# Designing a minibinder for a Cro/CI family regulator

The target is a Cro/CI family transcriptional regulator from Gammaproteobacteria.

Target sequence: MKKSDVISYFGGSCNTAKALGIKHPSVSGWGEIIPQGRAYQIEKITKGKLKFNPQLYQNDTKTN

Starting binder: PSAVERAMMRLSPEELRAAKRVMRAVDRKVRKKGLSASQDDLIKTIIREMDKIDDKGNDKYDKVIFAAFKYMDEVLAIIEKERKLLN

Structure prediction before any mutation:
């Protein structure tokens, strides 16, 4: 799940933090691909409008 | 092993204790609401407990968050099945 898609969905970093119940610096500190647990949380709270893609979190641990 | 069990196996002892704390909070919410417990009820419960555990908001406990939401899905599946059995 891309950080940019999440920020666009919730209307900014501050709104994203509020929606997730976390502090703004956590959102600001995310890389391009957000943490796996947060991605799964976001799919649940958006009711599938942002989808958790497990492929994004398995690329390095799948075979190597 | 279940998806929840696999997620829990990857946790450090500290992370495992945190995950069990969150899972107990989910269990307590389900006992209070019974078959009326909703996904939104359990999401709010997990978020509230995680805020207590990770007060800096650094997502240090991302594996705990993932395990907790996997557990929520399993609990919700059980509730859905029990609702159908009461028809």
């Amino acid at each position: 799940m891309k950080k940019s898609d999440v920020i666009s969905y919730f209307g900014g970093s501050c709104n994203t933090a509020k929606a997730l119940g976390i502090k703004h610096p956590s959102v600001s500190g995310w890389g391009e691909i957000i943490p796996q647990g947060r991605a799964y949380q976001i799919e649940k709270i958006t009711k599938g409008k942002l989808k958790f893609n497990p492929q994004l979190y398995q690329n390095d641990t799948k075979t190597n | 092993p279940s998806a929840v069990e696999r997620a829990m196996m990857r946790l450090s002892p500290e992370e495992l204790r945190a995950a069990k704390r969150v899972m107990r909070a989910v269990d307590r919410k389900v006992r209070k609401k019974g078959l009326s417990a909703s996904q939104d009820d359990l999401i709010k419960t997990i978020i509230r407990e995680m805020d207590k555990i990770d007060d800096k908001g650094n997502d240090k406990y991302d594996k705990v968050i993932f395990a907790a939401f996997k557990y929520m899905d399993e609990v919700l599946a059980i509730i859905e099945k029990e609702r159908k059995l009461l028809n």

All structures and outcomes here are computed predictions, and none comes from an experiment.

## Round 1: I65D

Q: What happens when the binder takes I65D in helix 4?

A: Predicted affinity falls sharply. I65 rests against target G37 and R38, whereas the aspartate variant cannot be placed reliably. Despite the nearby arginine, this spot probably needs a nonpolar group. The starting binder remains the working design.

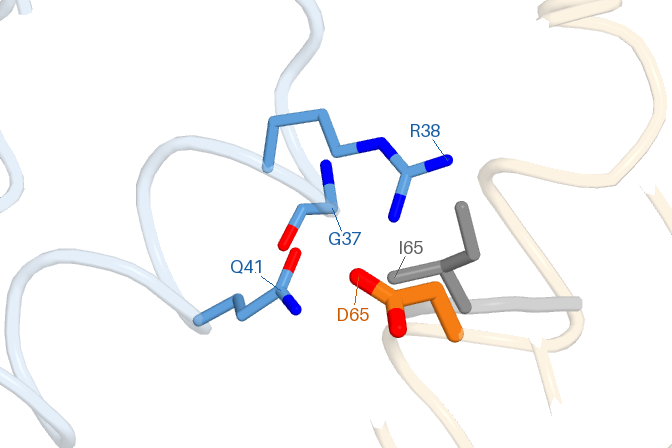
I65D near target G37, R38 and Q41, with the old side chain gray, the new one orange and target residues blue. Each close-up shows one of several predicted models, with close polar atoms joined by dashes; the text goes by what most predictions agree on, which may be fewer bonds.

## Round 2: G57L and D73E

Q: How does the loop substitution G57L fare alongside D73E in helix 4?

A: The pair ranks lower and is dropped. Originally, G57's backbone hydrogen-bonds to target S26, while D73 hydrogen-bonds to target Y40 and forms a salt bridge with target K44. The variant's position is uncertain. Leucine may restrict the loop, or the longer glutamate may overshoot its partners.

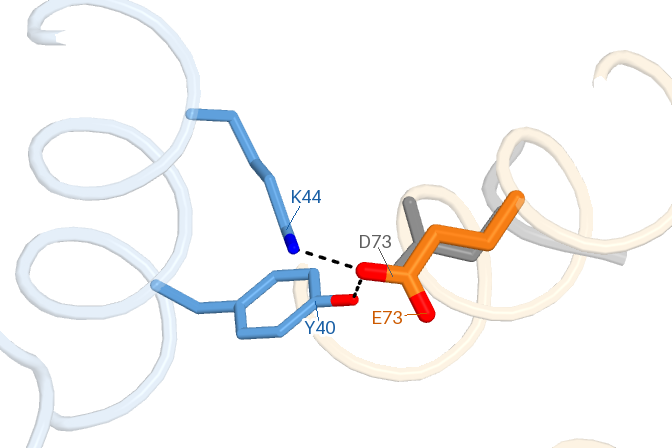
D73E beside target Y40 and K44.

## Round 3: Q39S

Q: What does Q39S do in the binder's helix 3?

A: Predicted affinity is essentially unchanged, and Q39 stays. Glutamine only grazes target K44 and serine makes no lasting contact, so there seems little to lose here.

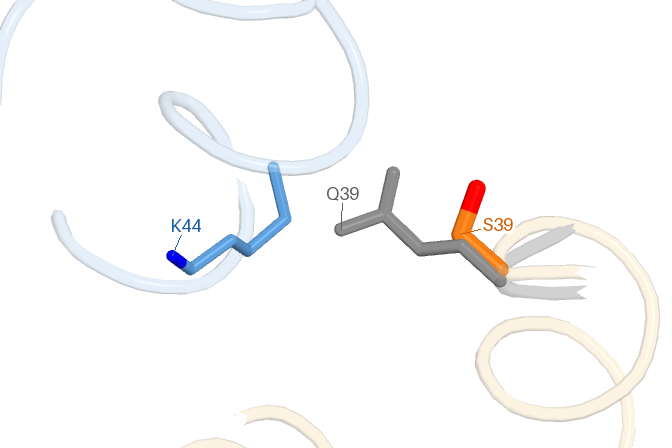
Q39S with target K44.

## Round 4: D73L

Q: Where does D73L, in helix 4, leave the binder?

A: It ranks far lower, so D73 is retained. Leucine is similar in size but can form neither the hydrogen bond to target Y40 nor the salt bridge to target K44. Their loss is a likely cause, although the variant yields no dependable structure of the complex.

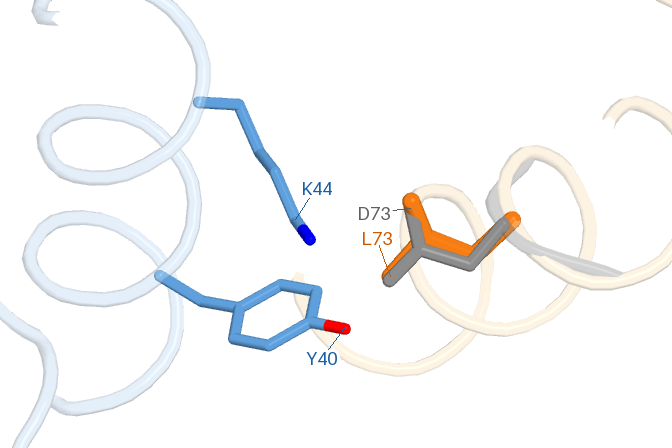
D73L laid onto the earlier design's pose, with target Y40 and K44.

## Round 5: I65V and F66G

Q: What follows from changing neighbors in helix 4, with I65V and F66G?

A: A large predicted loss follows, and the pair is discarded. I65 contacts target G37 and R38, and F66 nestles among target Q36, G37, Y40 and F52. The variant has no trustworthy placement. Removing the whole ring could leave a cavity, but this round alone cannot separate the substitutions.

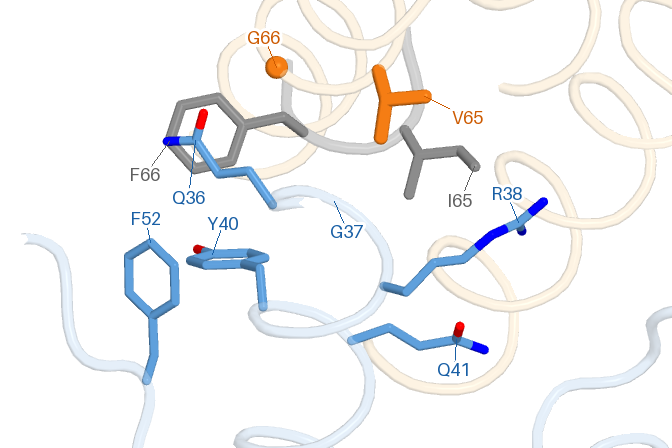
F66G and I65V among target Q36, G37, R38, Y40 and F52.

## Round 6: S36K

Q: How does the binder respond to S36K, which puts a positive charge in a loop?

A: It ranks about the same, and S36 stays. Neither serine nor lysine keeps in contact with the target, so the charge presumably has no partner there.

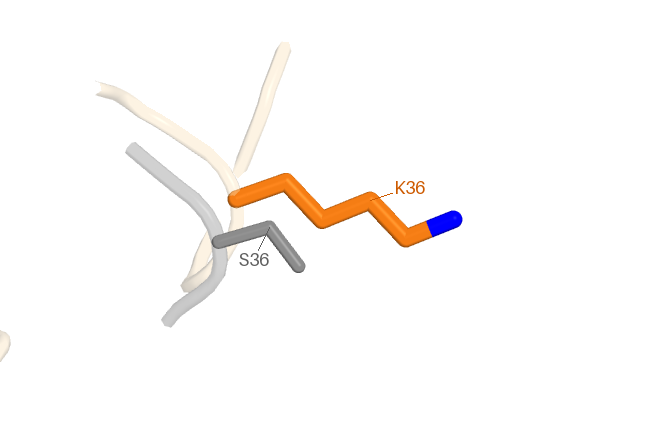
S36K, with no target residue near enough to draw.

## Round 7: I65V

Q: What does I65V do on its own in helix 4?

A: Predicted affinity rises, and V65 enters the working design. Valine keeps isoleucine's contacts with target G37 and R38, while binder Q39 gains a hydrogen bond to the backbone of target K44. A smaller, still nonpolar side chain may let the helices settle better. This also points to F66G as the problem in round 5.

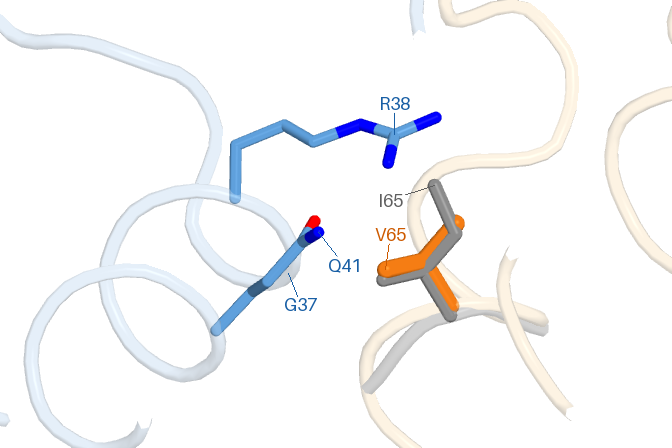
I65V next to target G37, R38 and Q41.

## Round 8: F66S

Q: With V65 in place, what is the effect of F66S beside it?

A: It is predicted to destabilize the complex greatly, so F66 stays. No reliable arrangement emerges for the variant. Small, polar serine probably cannot fill the space the ring occupies among target Q36, G37, Y40 and F52.

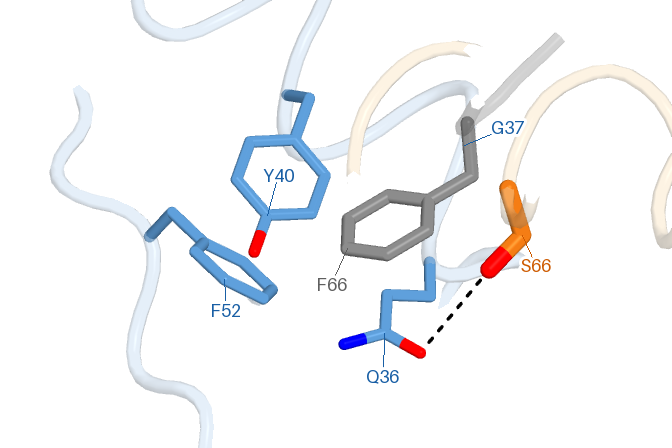
F66S with target Q36, G37, Y40 and F52.

## Round 9: D55L

Q: What comes of D55L, in the loop before the binder's helix 4?

A: The variant ranks far lower and is set aside. In the working design D55 only brushes target K23, and the leucine variant's placement is unresolved. The contacts do not explain so large a loss, though aspartate might help shape the loop.

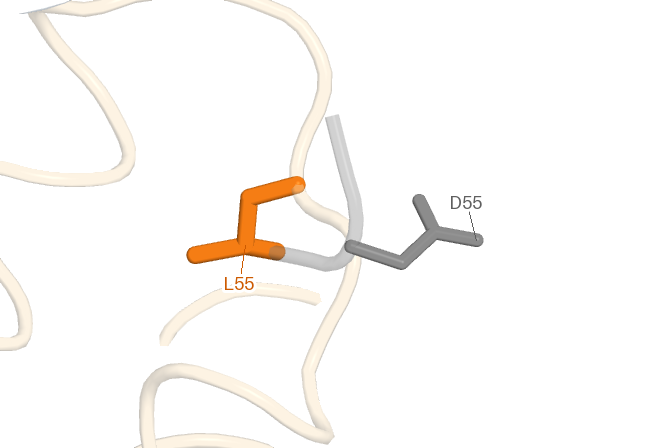
D55L laid onto the earlier design's pose, with no target residue close enough to show.

## Round 10: D59L and D62L

Q: How do D59L in that loop and D62L in helix 4 fare together?

A: Predicted affinity falls steeply, and both aspartates stay. D59 hydrogen-bonds to target W30, touches target P35 and forms a salt bridge with target R38. D62 also touches that proline and hydrogen-bonds to the target backbone at Q36, G37 and R38. Leucine side chains cannot supply these polar interactions, which may explain why the variant finds no clear position. Either substitution could be responsible.

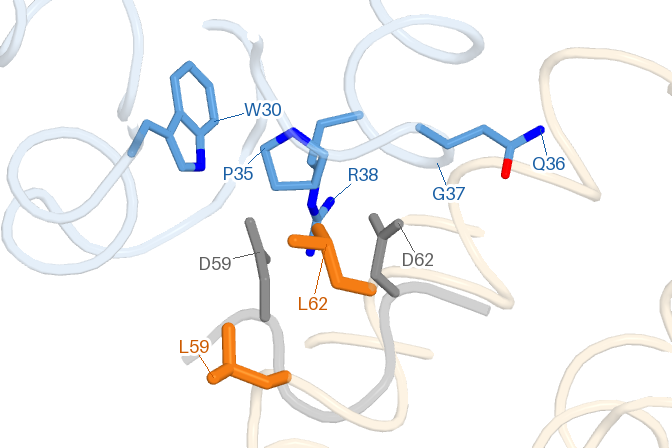
D62L and D59L laid onto the earlier design's pose, with target W30, P35, Q36, G37 and R38.

## Round 11: D51Q

Q: What happens with D51Q in the binder's helix 3?

A: The predicted gain is large, and Q51 joins the working design. Aspartate only skims target K23, whereas glutamine hydrogen-bonds to the backbone of target G21. Its longer reach and ability to donate a hydrogen bond probably help. Elsewhere, binder D40 gains a salt bridge to target K47, binder I43 gains contact with target K44, and the backbones of binder K56 and target K23 form a hydrogen bond. Binder D59 loses its contact with target P35.

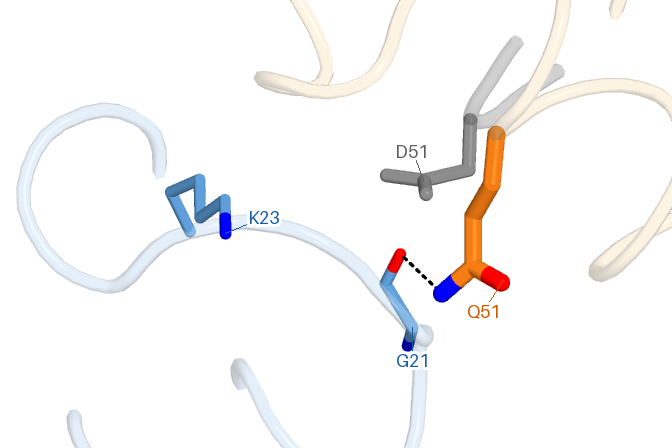
D51Q near target G21 and K23.

## Round 12: K70L

Q: Where does K70L, in helix 4, place the binder?

A: It ranks roughly level with the working design, which keeps K70. Both side chains lie against target Y40, suggesting that a hydrocarbon surface suffices. Binder D59 gains a salt bridge to target R38, while binder K56 loses its contacts with target K23 and S26, changes that may offset each other.

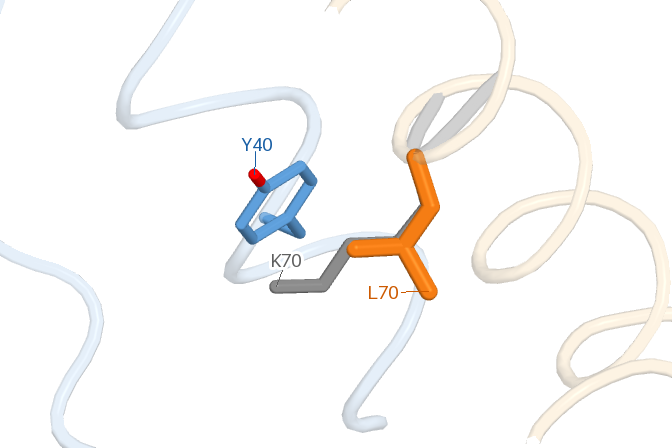
K70L beside target Y40.

## Round 13: D62W

Q: What is the result of D62W in the same helix?

A: Predicted affinity falls a long way, and D62 is kept. The variant cannot be positioned with confidence. Aspartate hydrogen-bonds to the target backbone at Q36, G37 and R38, the start of a helix, where exposed NH groups favor a negative charge. Tryptophan cannot cap a helix this way and may also crowd target P35.

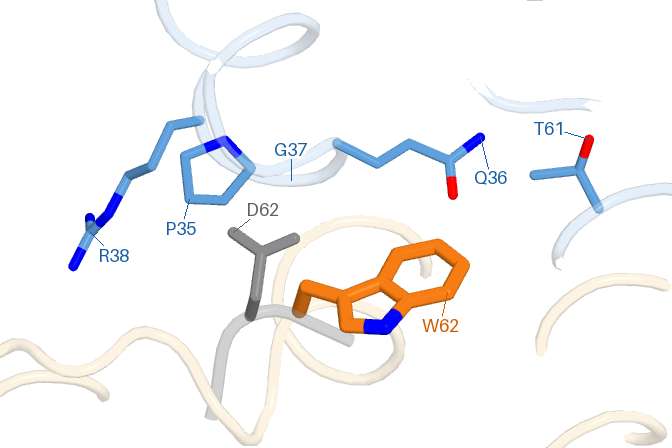
D62W with target P35, Q36, G37 and R38.

## Round 14: K56A and N58S

Q: How does the binder fare with the loop substitutions K56A and N58S?

A: It ranks higher, and both pass into the working design. Like lysine, A56 touches target K23 and uses its backbone to hydrogen-bond with target K23 and S26. S58, like asparagine, makes only glancing contact with target S26. These unchanged contacts do not explain the gain. Removing a positive charge near target K23 might help, but neither substitution is tested alone.

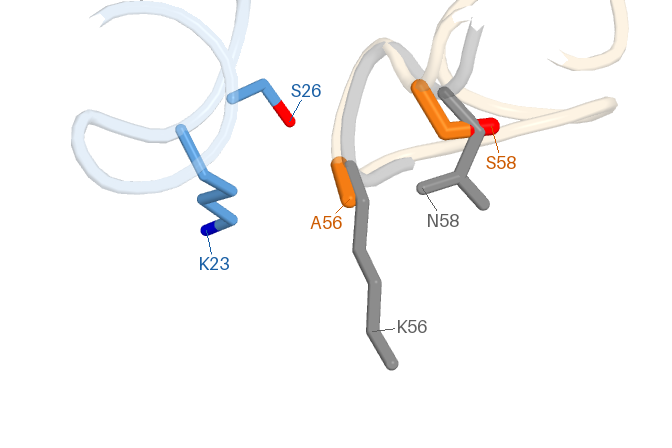
K56A and N58S near target K23 and S26.

## Round 15: D62S and V65W

Q: What do D62S and V65W do together in helix 4?

A: They are predicted to destabilize the complex severely and are not adopted. The variant's contacts cannot be read reliably. Serine probably cannot match D62's hold on the target backbone at Q36, G37 and R38, and tryptophan may be too bulky for V65's place against target G37 and R38. Their separate effects are unknown.

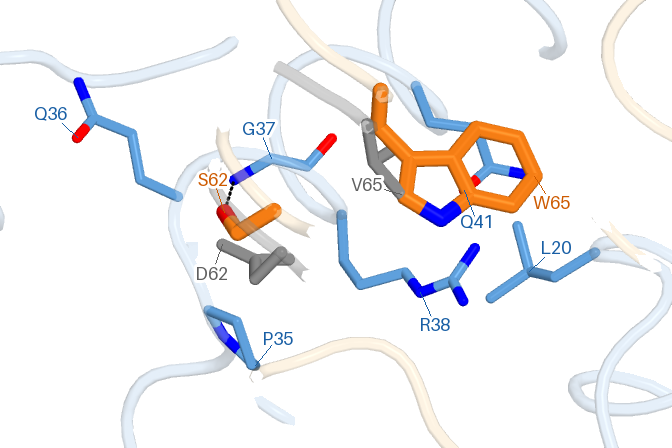
D62S and V65W among target L20, P35, Q36, G37, R38 and Q41.

## Round 16: F66Q and K70I

Q: What follows when helix 4 takes F66Q and K70I?

A: The predicted loss is large, and the working design stands. Q66 still meets target Q36, G37 and Y40 but lacks phenylalanine's contact with target F52. I70, like lysine, leans on target Y40. Binder Q39 loses its hydrogen bond to target K44, and binder A56 lets go of target K23. Since position 70 tolerates leucine, the missing ring is the likelier cause, though this is not isolated.

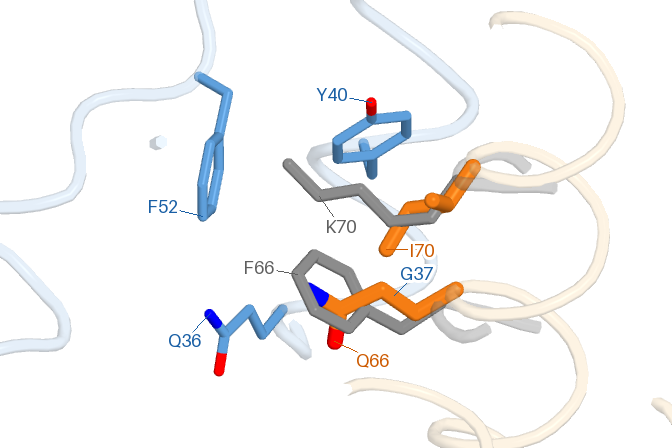
F66Q and K70I with target Q36, G37, Y40 and F52.

## Round 17: I43R and Q51I

Q: How do I43R and Q51I, both in helix 3, affect the binder?

A: It ranks far lower, and neither is carried forward. I43 sits against target K44 and I45; arginine keeps only the latter contact and may be repelled by the lysine. I51 cannot make glutamine's hydrogen bond and scarcely reaches target G21. Binder Q39 also loses its bond to target K44. Either substitution, or both, could account for the loss.

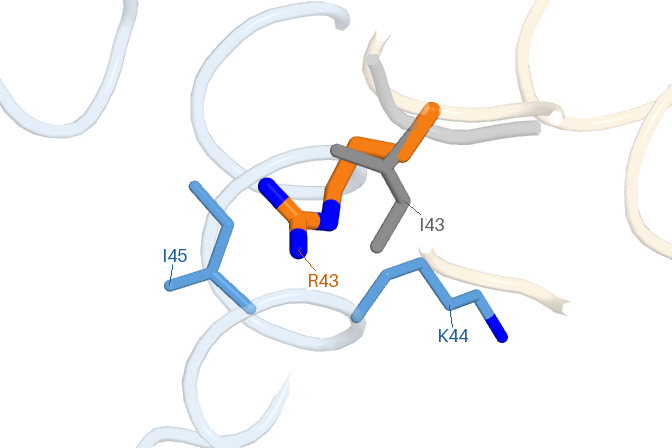
I43R beside target K44 and I45.

## What the target wants from a binder

The best design overall carries D51Q, K56A, N58S and I65V. It ranks far higher than the start, and its interface is predicted with confidence.

Final binder: PSAVERAMMRLSPEELRAAKRVMRAVDRKVRKKGLSASQDDLIKTIIREMQKIDDAGSDKYDKVVFAAFKYMDEVLAIIEKERKLLN

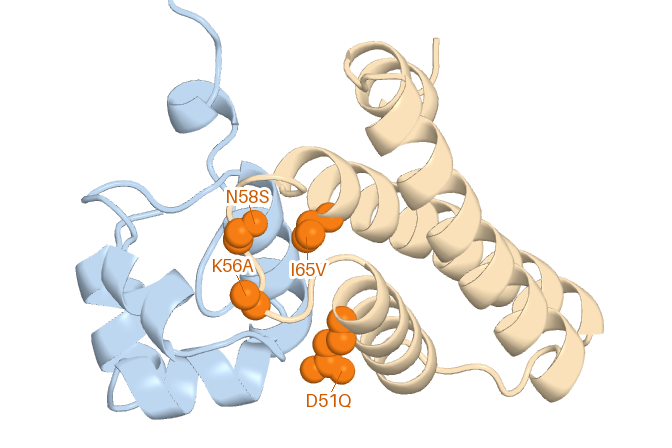
The whole final complex, with the target pale blue, the binder pale orange and side chains that differ from the start as orange spheres.

The predictions favor an interface built around the binder's helix 4. They prefer aspartate at 62 to cap the target helix beginning at Q36, a compact valine at 65 against target G37 and R38, and phenylalanine at 66 reaching target Y40 and F52. Aspartate at 73 suits target Y40 and K44, while position 70 accepts lysine or leucine. Binder F69 and M72 add contacts along the same target helix but are never varied.

Beyond helix 4, the predictions favor glutamine at binder position 51, bonded to the backbone of target G21, and a loop that keeps D55 and pairs A56 with S58. Binder I43 offers a nonpolar surface to target K44 and I45, though its own contribution is untested. The predictions argue against hydrophobic replacements for binder D55, D62 or D73, against negative charge and possibly bulk at 65, and against trading the ring at 66 for a small or polar residue.